# Antibody Fv variants against a Mesorhizobium KaiB domain protein

Target, the KaiB domain protein from Mesorhizobium: MSVSDRSDPGANGLLRLYVAGDAPGARRALENRLRIMEELAGGIEIQIVDVLAHPEEAERAGILATPTLSDESTTPPRRLIGDISNIAQVLDYFGYRKKDSGYDHS

Starting Fv, with heavy (HC) and light (LC) chains each numbered sequentially: VH: QVQLQQSGPRLVRPSQTLSLTCAISGDSISNIDVFWSWIRQSPSRGLEWLGRTTAASPPINDYAVSVKSRITVNPDTSRNQFTLQLNSVTPEDTALYYCARLLIGRGISAFDYWGQGTLVTVSS VL: QSALTQPASVSGSPGQSITISCTGTSSDGEYHGYFSWYQQHPDKAPKVLLYDASKRPSGVSSRFSGSKSGNTASLTISGLQAEDQADYHCSSITSDKQYVFGGGTKLTVL

All structures and binding effects here are computed, not measured.

## Step 1: HC R106Q

HC R106Q has a neutral predicted effect, and the baseline stays. This CDR-H3 arginine lies against target R6 and E45, whereas glutamine only grazes E45. Contacts from HC L103 to target S4 and LC Y51 to target V3 also disappear, so these interactions seem to contribute little.

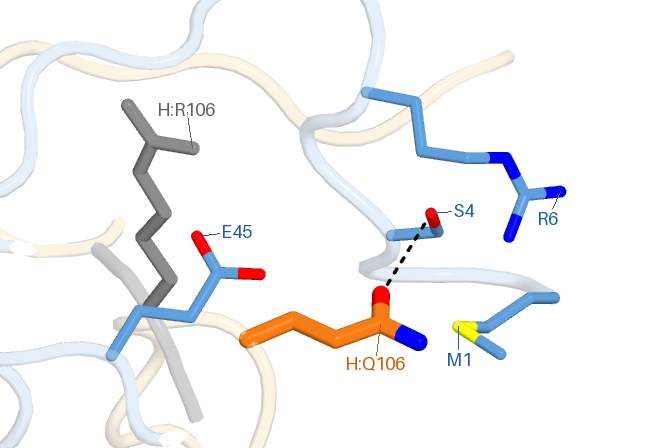
HC R106Q with target M1, S4, R6 and E45, the old binder overlaid on the new pose; the old side chain is gray, the new orange and the target blue. Throughout, dashed lines are the polar contacts of just the one model drawn; only those that persist from model to model count as bonds in the text.

## Step 2: HC R101T

With HC R101T, the modelled interface deteriorates sharply, and the change is dropped. The arginine only brushes target S4, yet the variant cannot be placed reliably. So faint a contact does not explain the loss; the long, charged side chain may instead support the shape of CDR-H3.

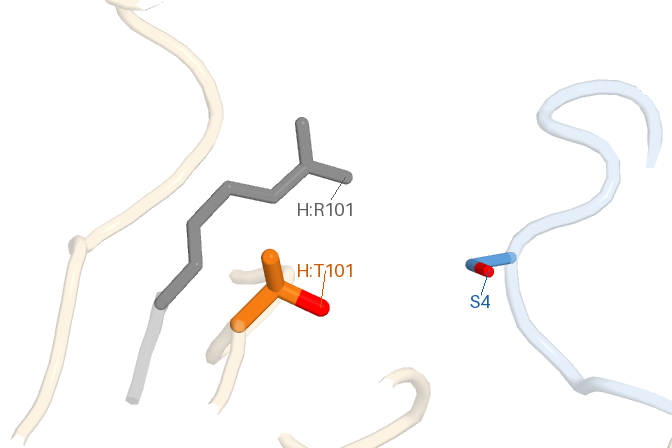
HC R101T with target S4.

## Step 3: HC D112H and LC P57G

Combining HC D112H with LC P57G has a negative predicted effect, and neither is kept. The CDR-H3 aspartate and CDR-L2 proline both rest against target V3, while the variant's placement is uncertain. Losing either the charge or proline's rigidity could unsettle the loops.

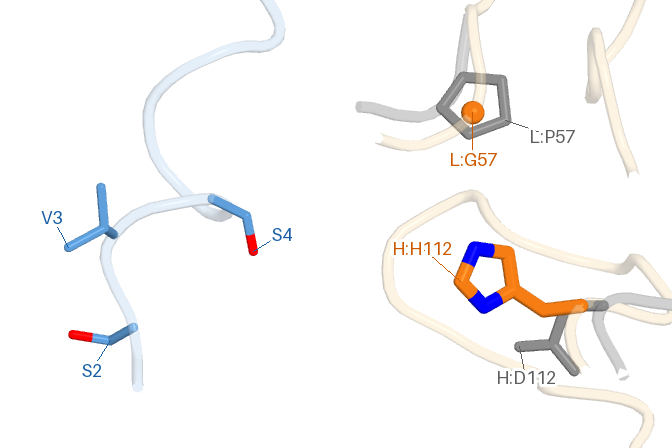
HC D112H and LC P57G with target S2, V3 and S4.

## Step 4: HC A110I

HC A110I makes the modelled interface deteriorate, so alanine stays. It has no persistent target contact, and the isoleucine variant finds no dependable binding position. A bulky, branched side chain may crowd this part of CDR-H3.

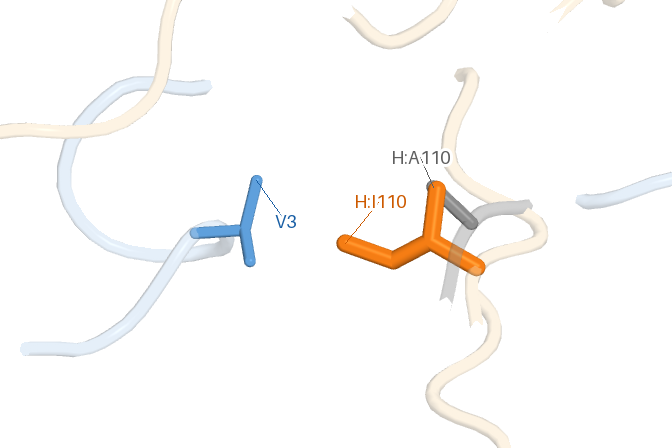
HC A110I with target V3.

## Step 5: HC I60T and LC I93K

With HC I60T and LC I93K, the modelled interface improves, and both enter the baseline. In CDR-H2, threonine keeps isoleucine's contact with target R35 and adds a hydrogen bond to E31, plus backbone hydrogen bonds to both. In CDR-L3, lysine still lies against target E38 and adds a salt bridge to E39.

Elsewhere, HC T54 meets target E31, HC R106 forms a salt bridge with target E45 and LC Y34 reaches target L40, while LC K97 leaves target E38. Polar side chains plausibly suit this charged helix, though neither change can be credited alone.

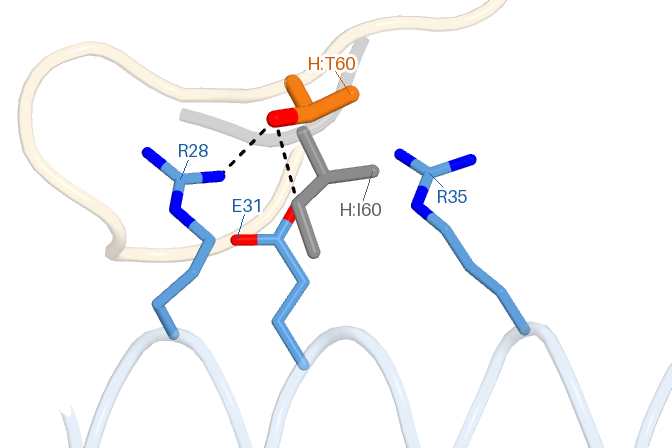
HC I60T with target R28, E31 and R35, the old binder overlaid on the new pose.

## Step 6: HC A56I

The predicted effect of HC A56I is positive, and it joins the baseline. Alanine scarcely reaches target E31 from CDR-H2, but isoleucine settles against both L30 and E31. The added nonpolar contact probably outweighs two drawbacks: HC T54 loses its packing against target E31, and LC K97 approaches the like-charged target R35.

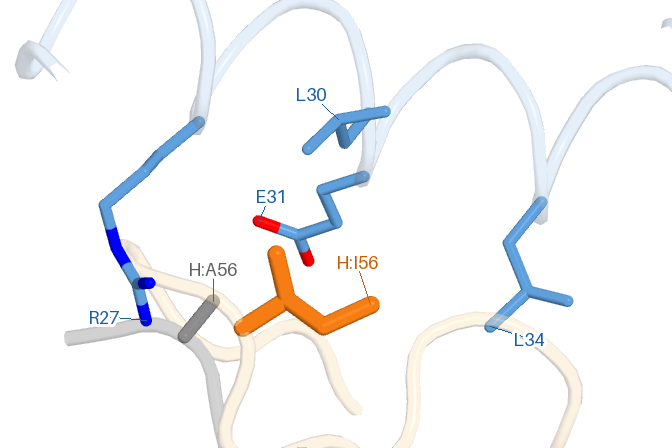
HC A56I with target R27, L30, E31 and L34, the old binder overlaid on the new pose.

## Step 7: HC G105L and LC K93N

HC G105L with LC K93N leaves the modelled interface about level, and neither is adopted. The CDR-H3 glycine skims target M37 and G42, whereas leucine makes no lasting contact. Asparagine retains little of lysine's contact with target E38. The binder shifts, and LC K97 gains a salt bridge to target E39, which may compensate.

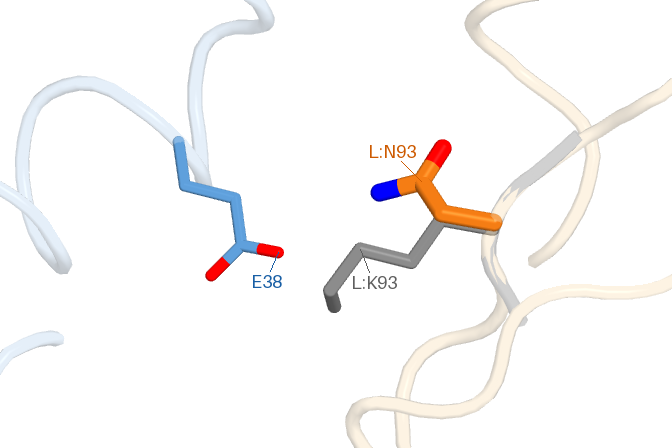
LC K93N with target E38, the old binder overlaid on the new pose.

## Step 8: LC K93N

LC K93N alone has a negative predicted effect, so lysine stays. Again the pose moves and the shorter asparagine hardly reaches target E38, but this time no salt bridge is gained. Length appears to matter here, and the comparison suggests that HC G105L indirectly offsets the loss in step 7.

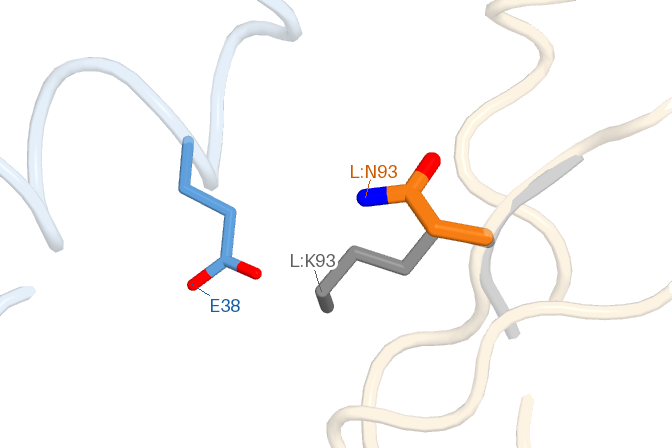
LC K93N with target E38, the old binder superimposed on the new pose.

## Step 9: HC V34A and HC S109F

After HC V34A and HC S109F, the modelled interface improves, and both carry forward. In CDR-H1, valine and alanine alike only brush target L34. In CDR-H3, serine contacts just target A41, while phenylalanine spans E38, A41 and G42 in a shifted pose. The small alanine and glycine on the target probably leave room for a ring, although its contribution is not isolated.

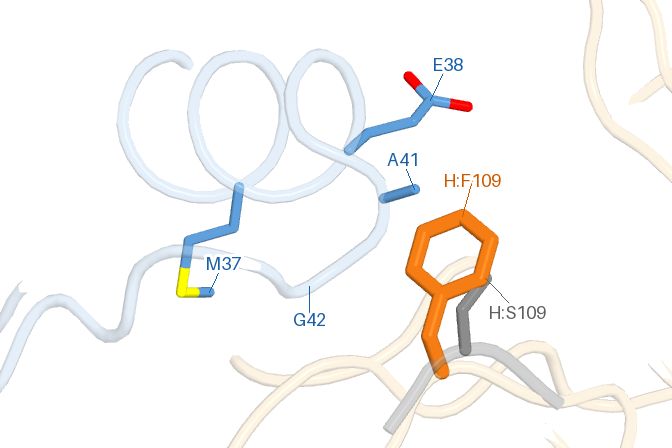
HC S109F with target M37, E38, A41 and G42.

## Step 10: HC S57W and LC S95D

For HC S57W with LC S95D, the predicted effect is negative, and both serines stay. HC S57 lightly touches target R27, and LC S95 skims target E39 and K98. Tryptophan now leans on target R27, and aspartate forms a salt bridge with target K98. These fuller contacts do not explain the decline.

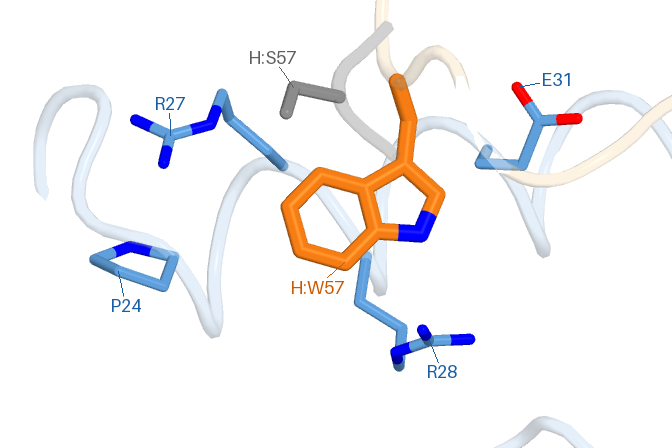
HC S57W with target P24, R27, R28 and E31.

## Step 11: HC F35M and HC T54K

HC F35M and HC T54K together have a strongly negative predicted effect and are discarded. In the baseline, the CDR-H1 phenylalanine covers target L34 and E38, and the CDR-H2 threonine hydrogen-bonds to target E31. The variant has no reliable placement. Methionine may be a poor substitute for the flat ring, or lysine may be too long despite its complementary charge.

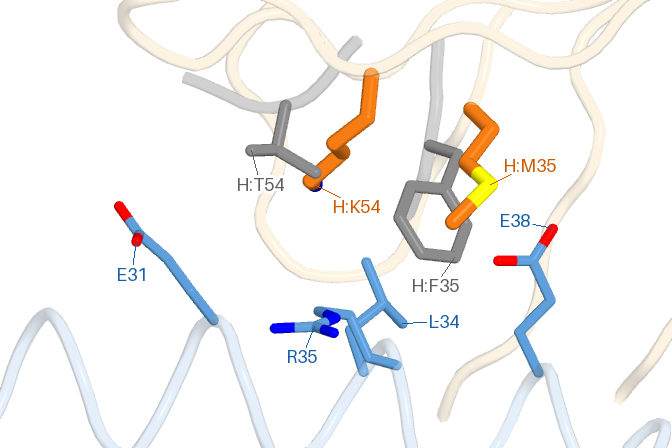
HC F35M and HC T54K with target E31, L34, R35 and E38.

## Step 12: HC I56A

On the reversal HC I56A, the modelled interface deteriorates, so isoleucine remains. Alanine contacts target E31 but loses L30. As the binder moves, HC F35 meets target R35, LC Y34 meets target G42, and HC R52 moves clear of the like-charged target R35. These apparently cannot replace the hydrophobic contact, in agreement with step 6.

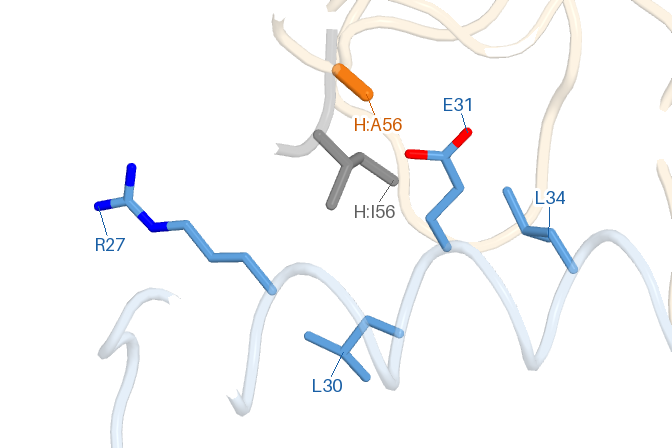
HC I56A with target R27, L30, E31 and L34.

## Step 13: HC R52N and LC G33Q

With HC R52N and LC G33Q, the modelled interface deteriorates severely, and the baseline holds. The CDR-H2 arginine forms a salt bridge with target E38, despite the nearby R35, while the CDR-L1 glycine grazes target S101. The variant's pose is unresolved. Losing the charge pair is a plausible cause, but glutamine could also strain or crowd its loop.

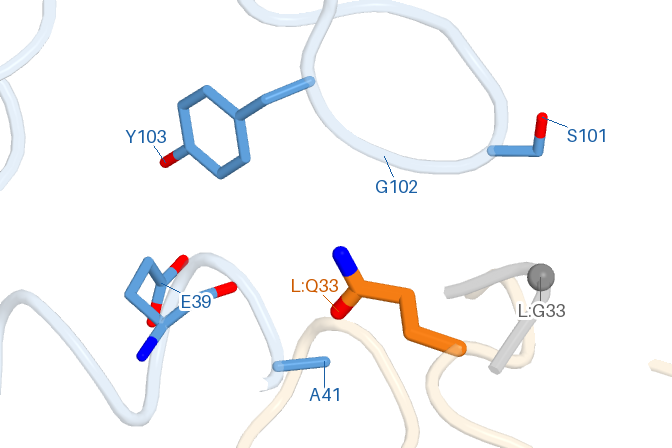
LC G33Q with target E39, A41, S101, G102 and Y103, the variant overlaid on the earlier pose.

## Step 14: HC I32Q and HC G107S

The pair HC I32Q and HC G107S has a negative predicted effect and is set aside. In CDR-H1, glutamine preserves the backbone hydrogen bond to target R33 and the contact with I48. In CDR-H3, serine trades a faint contact with target E45 for one with G42. The cost may lie in the altered pose: HC T60 loses its hydrogen bond to target E31, and packing is lost between HC F109 and target G42 and between LC Y99 and target E38.

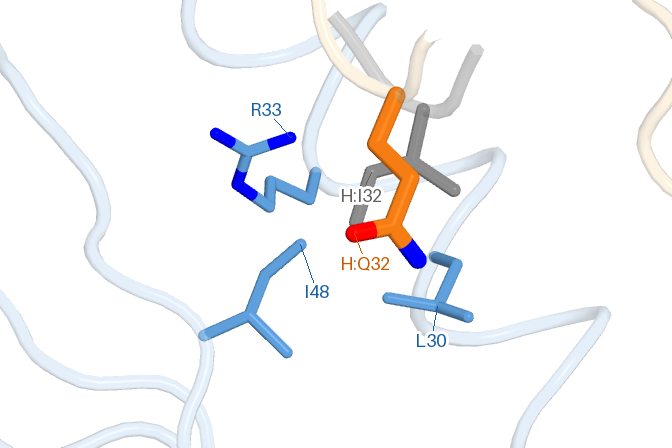
HC I32Q with target L30, R33 and I48.

## Step 15: LC G29I

The predicted effect of LC G29I is neutral, so glycine stays. A glancing contact with target D100 gives way to one with S101. This CDR-L1 position seems too peripheral for added bulk to help.

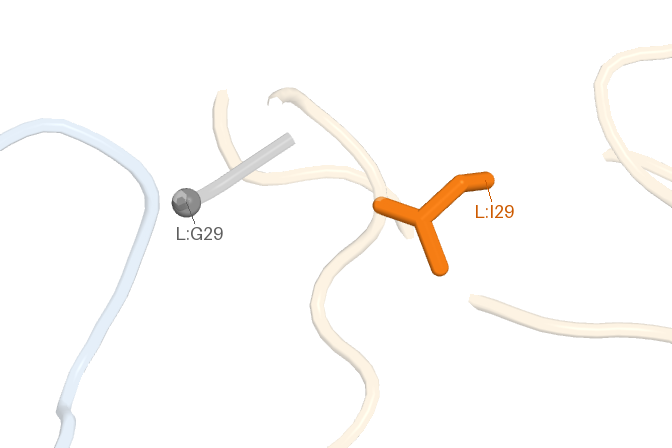
LC G29I, the old binder overlaid on the new pose, with no target residue near enough to draw.

## Step 16: LC S27E and LC K93R

With LC S27E and LC K93R, the modelled interface holds steady, and the baseline is unchanged. Neither residue at LC 27 engages the target consistently. Arginine keeps lysine's contact with target E38 and hydrogen-bonds to its backbone. In the shifted pose, LC Y31 hydrogen-bonds to target E39, and LC K97 moves away from target R35. These bring no net gain, but suggest that either long, basic side chain fits at LC 93.

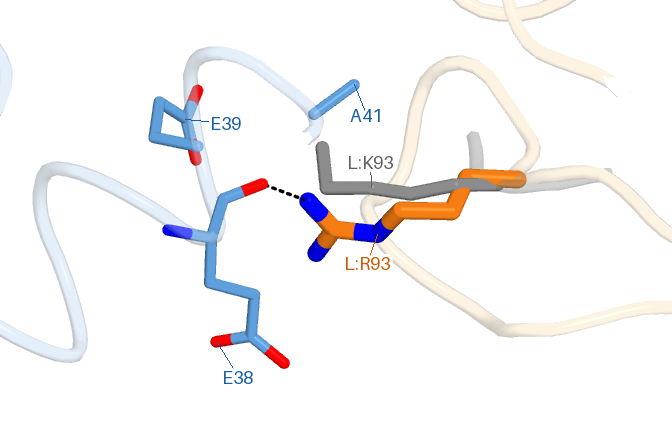
LC K93R with target E38, E39 and A41.

## Step 17: HC T54N

HC T54N has a strongly negative predicted effect and is dropped. Threonine both hydrogen-bonds to target E31 and nestles against it, while asparagine merely skims E31 and L34. The binder shifts, and HC F109 loses target G42. Together with step 11, this suggests that the site needs threonine's compact shape and hydroxyl placement, beyond polarity alone.

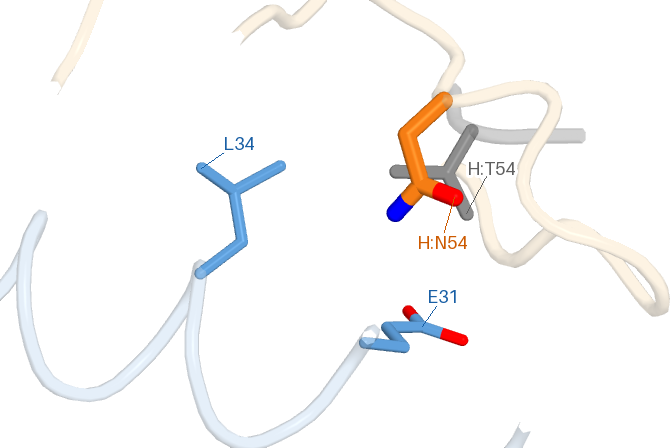
HC T54N with target E31 and L34.

## Final design

The best design is the baseline from step 9, carrying HC V34A, A56I, I60T and S109F, and LC I93K. Its modelled interface improves greatly on the start and is predicted with moderate confidence.

Final sequence: VH: QVQLQQSGPRLVRPSQTLSLTCAISGDSISNIDAFWSWIRQSPSRGLEWLGRTTAISPPTNDYAVSVKSRITVNPDTSRNQFTLQLNSVTPEDTALYYCARLLIGRGIFAFDYWGQGTLVTVSS VL: QSALTQPASVSGSPGQSITISCTGTSSDGEYHGYFSWYQQHPDKAPKVLLYDASKRPSGVSSRFSGSKSGNTASLTISGLQAEDQADYHCSSKTSDKQYVFGGGTKLTVL

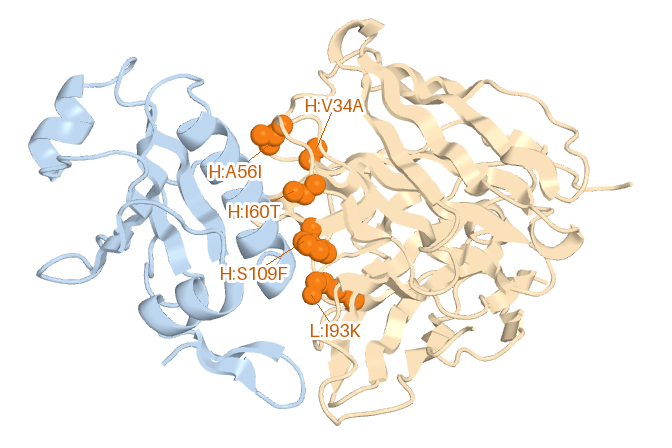
The final complex, with the target pale blue, the binder pale orange and side chains that differ from the start as orange spheres.

## What this target wants

The predictions favor a binder that grips the target helix from L30 to E39. At one end, they prefer a sizeable hydrophobic residue at HC 56 against target L30, and threonines at HC 54 and 60 hydrogen-bonding to target E31. Beside them, HC D33 pairs with target R33.

At the other end, target E38 is surrounded by the positive HC R52, the aromatic HC F35, the aliphatic HC I104, the hydrogen-bonding LC Y99 and a long, basic residue at LC 93. A ring at HC 109 extends this coverage to target A41 and G42. Among these positions, single changes support the choices at HC 54, HC 56 and LC 93; the rest are inferred from paired changes or contacts.

The predictions disfavor shortening HC 56 or LC 93 alone, replacing HC T54, and disturbing HC R101 or A110, which may shape CDR-H3 despite having little target contact. Extra contacts at the margins, even a salt bridge, do not ensure better predicted binding.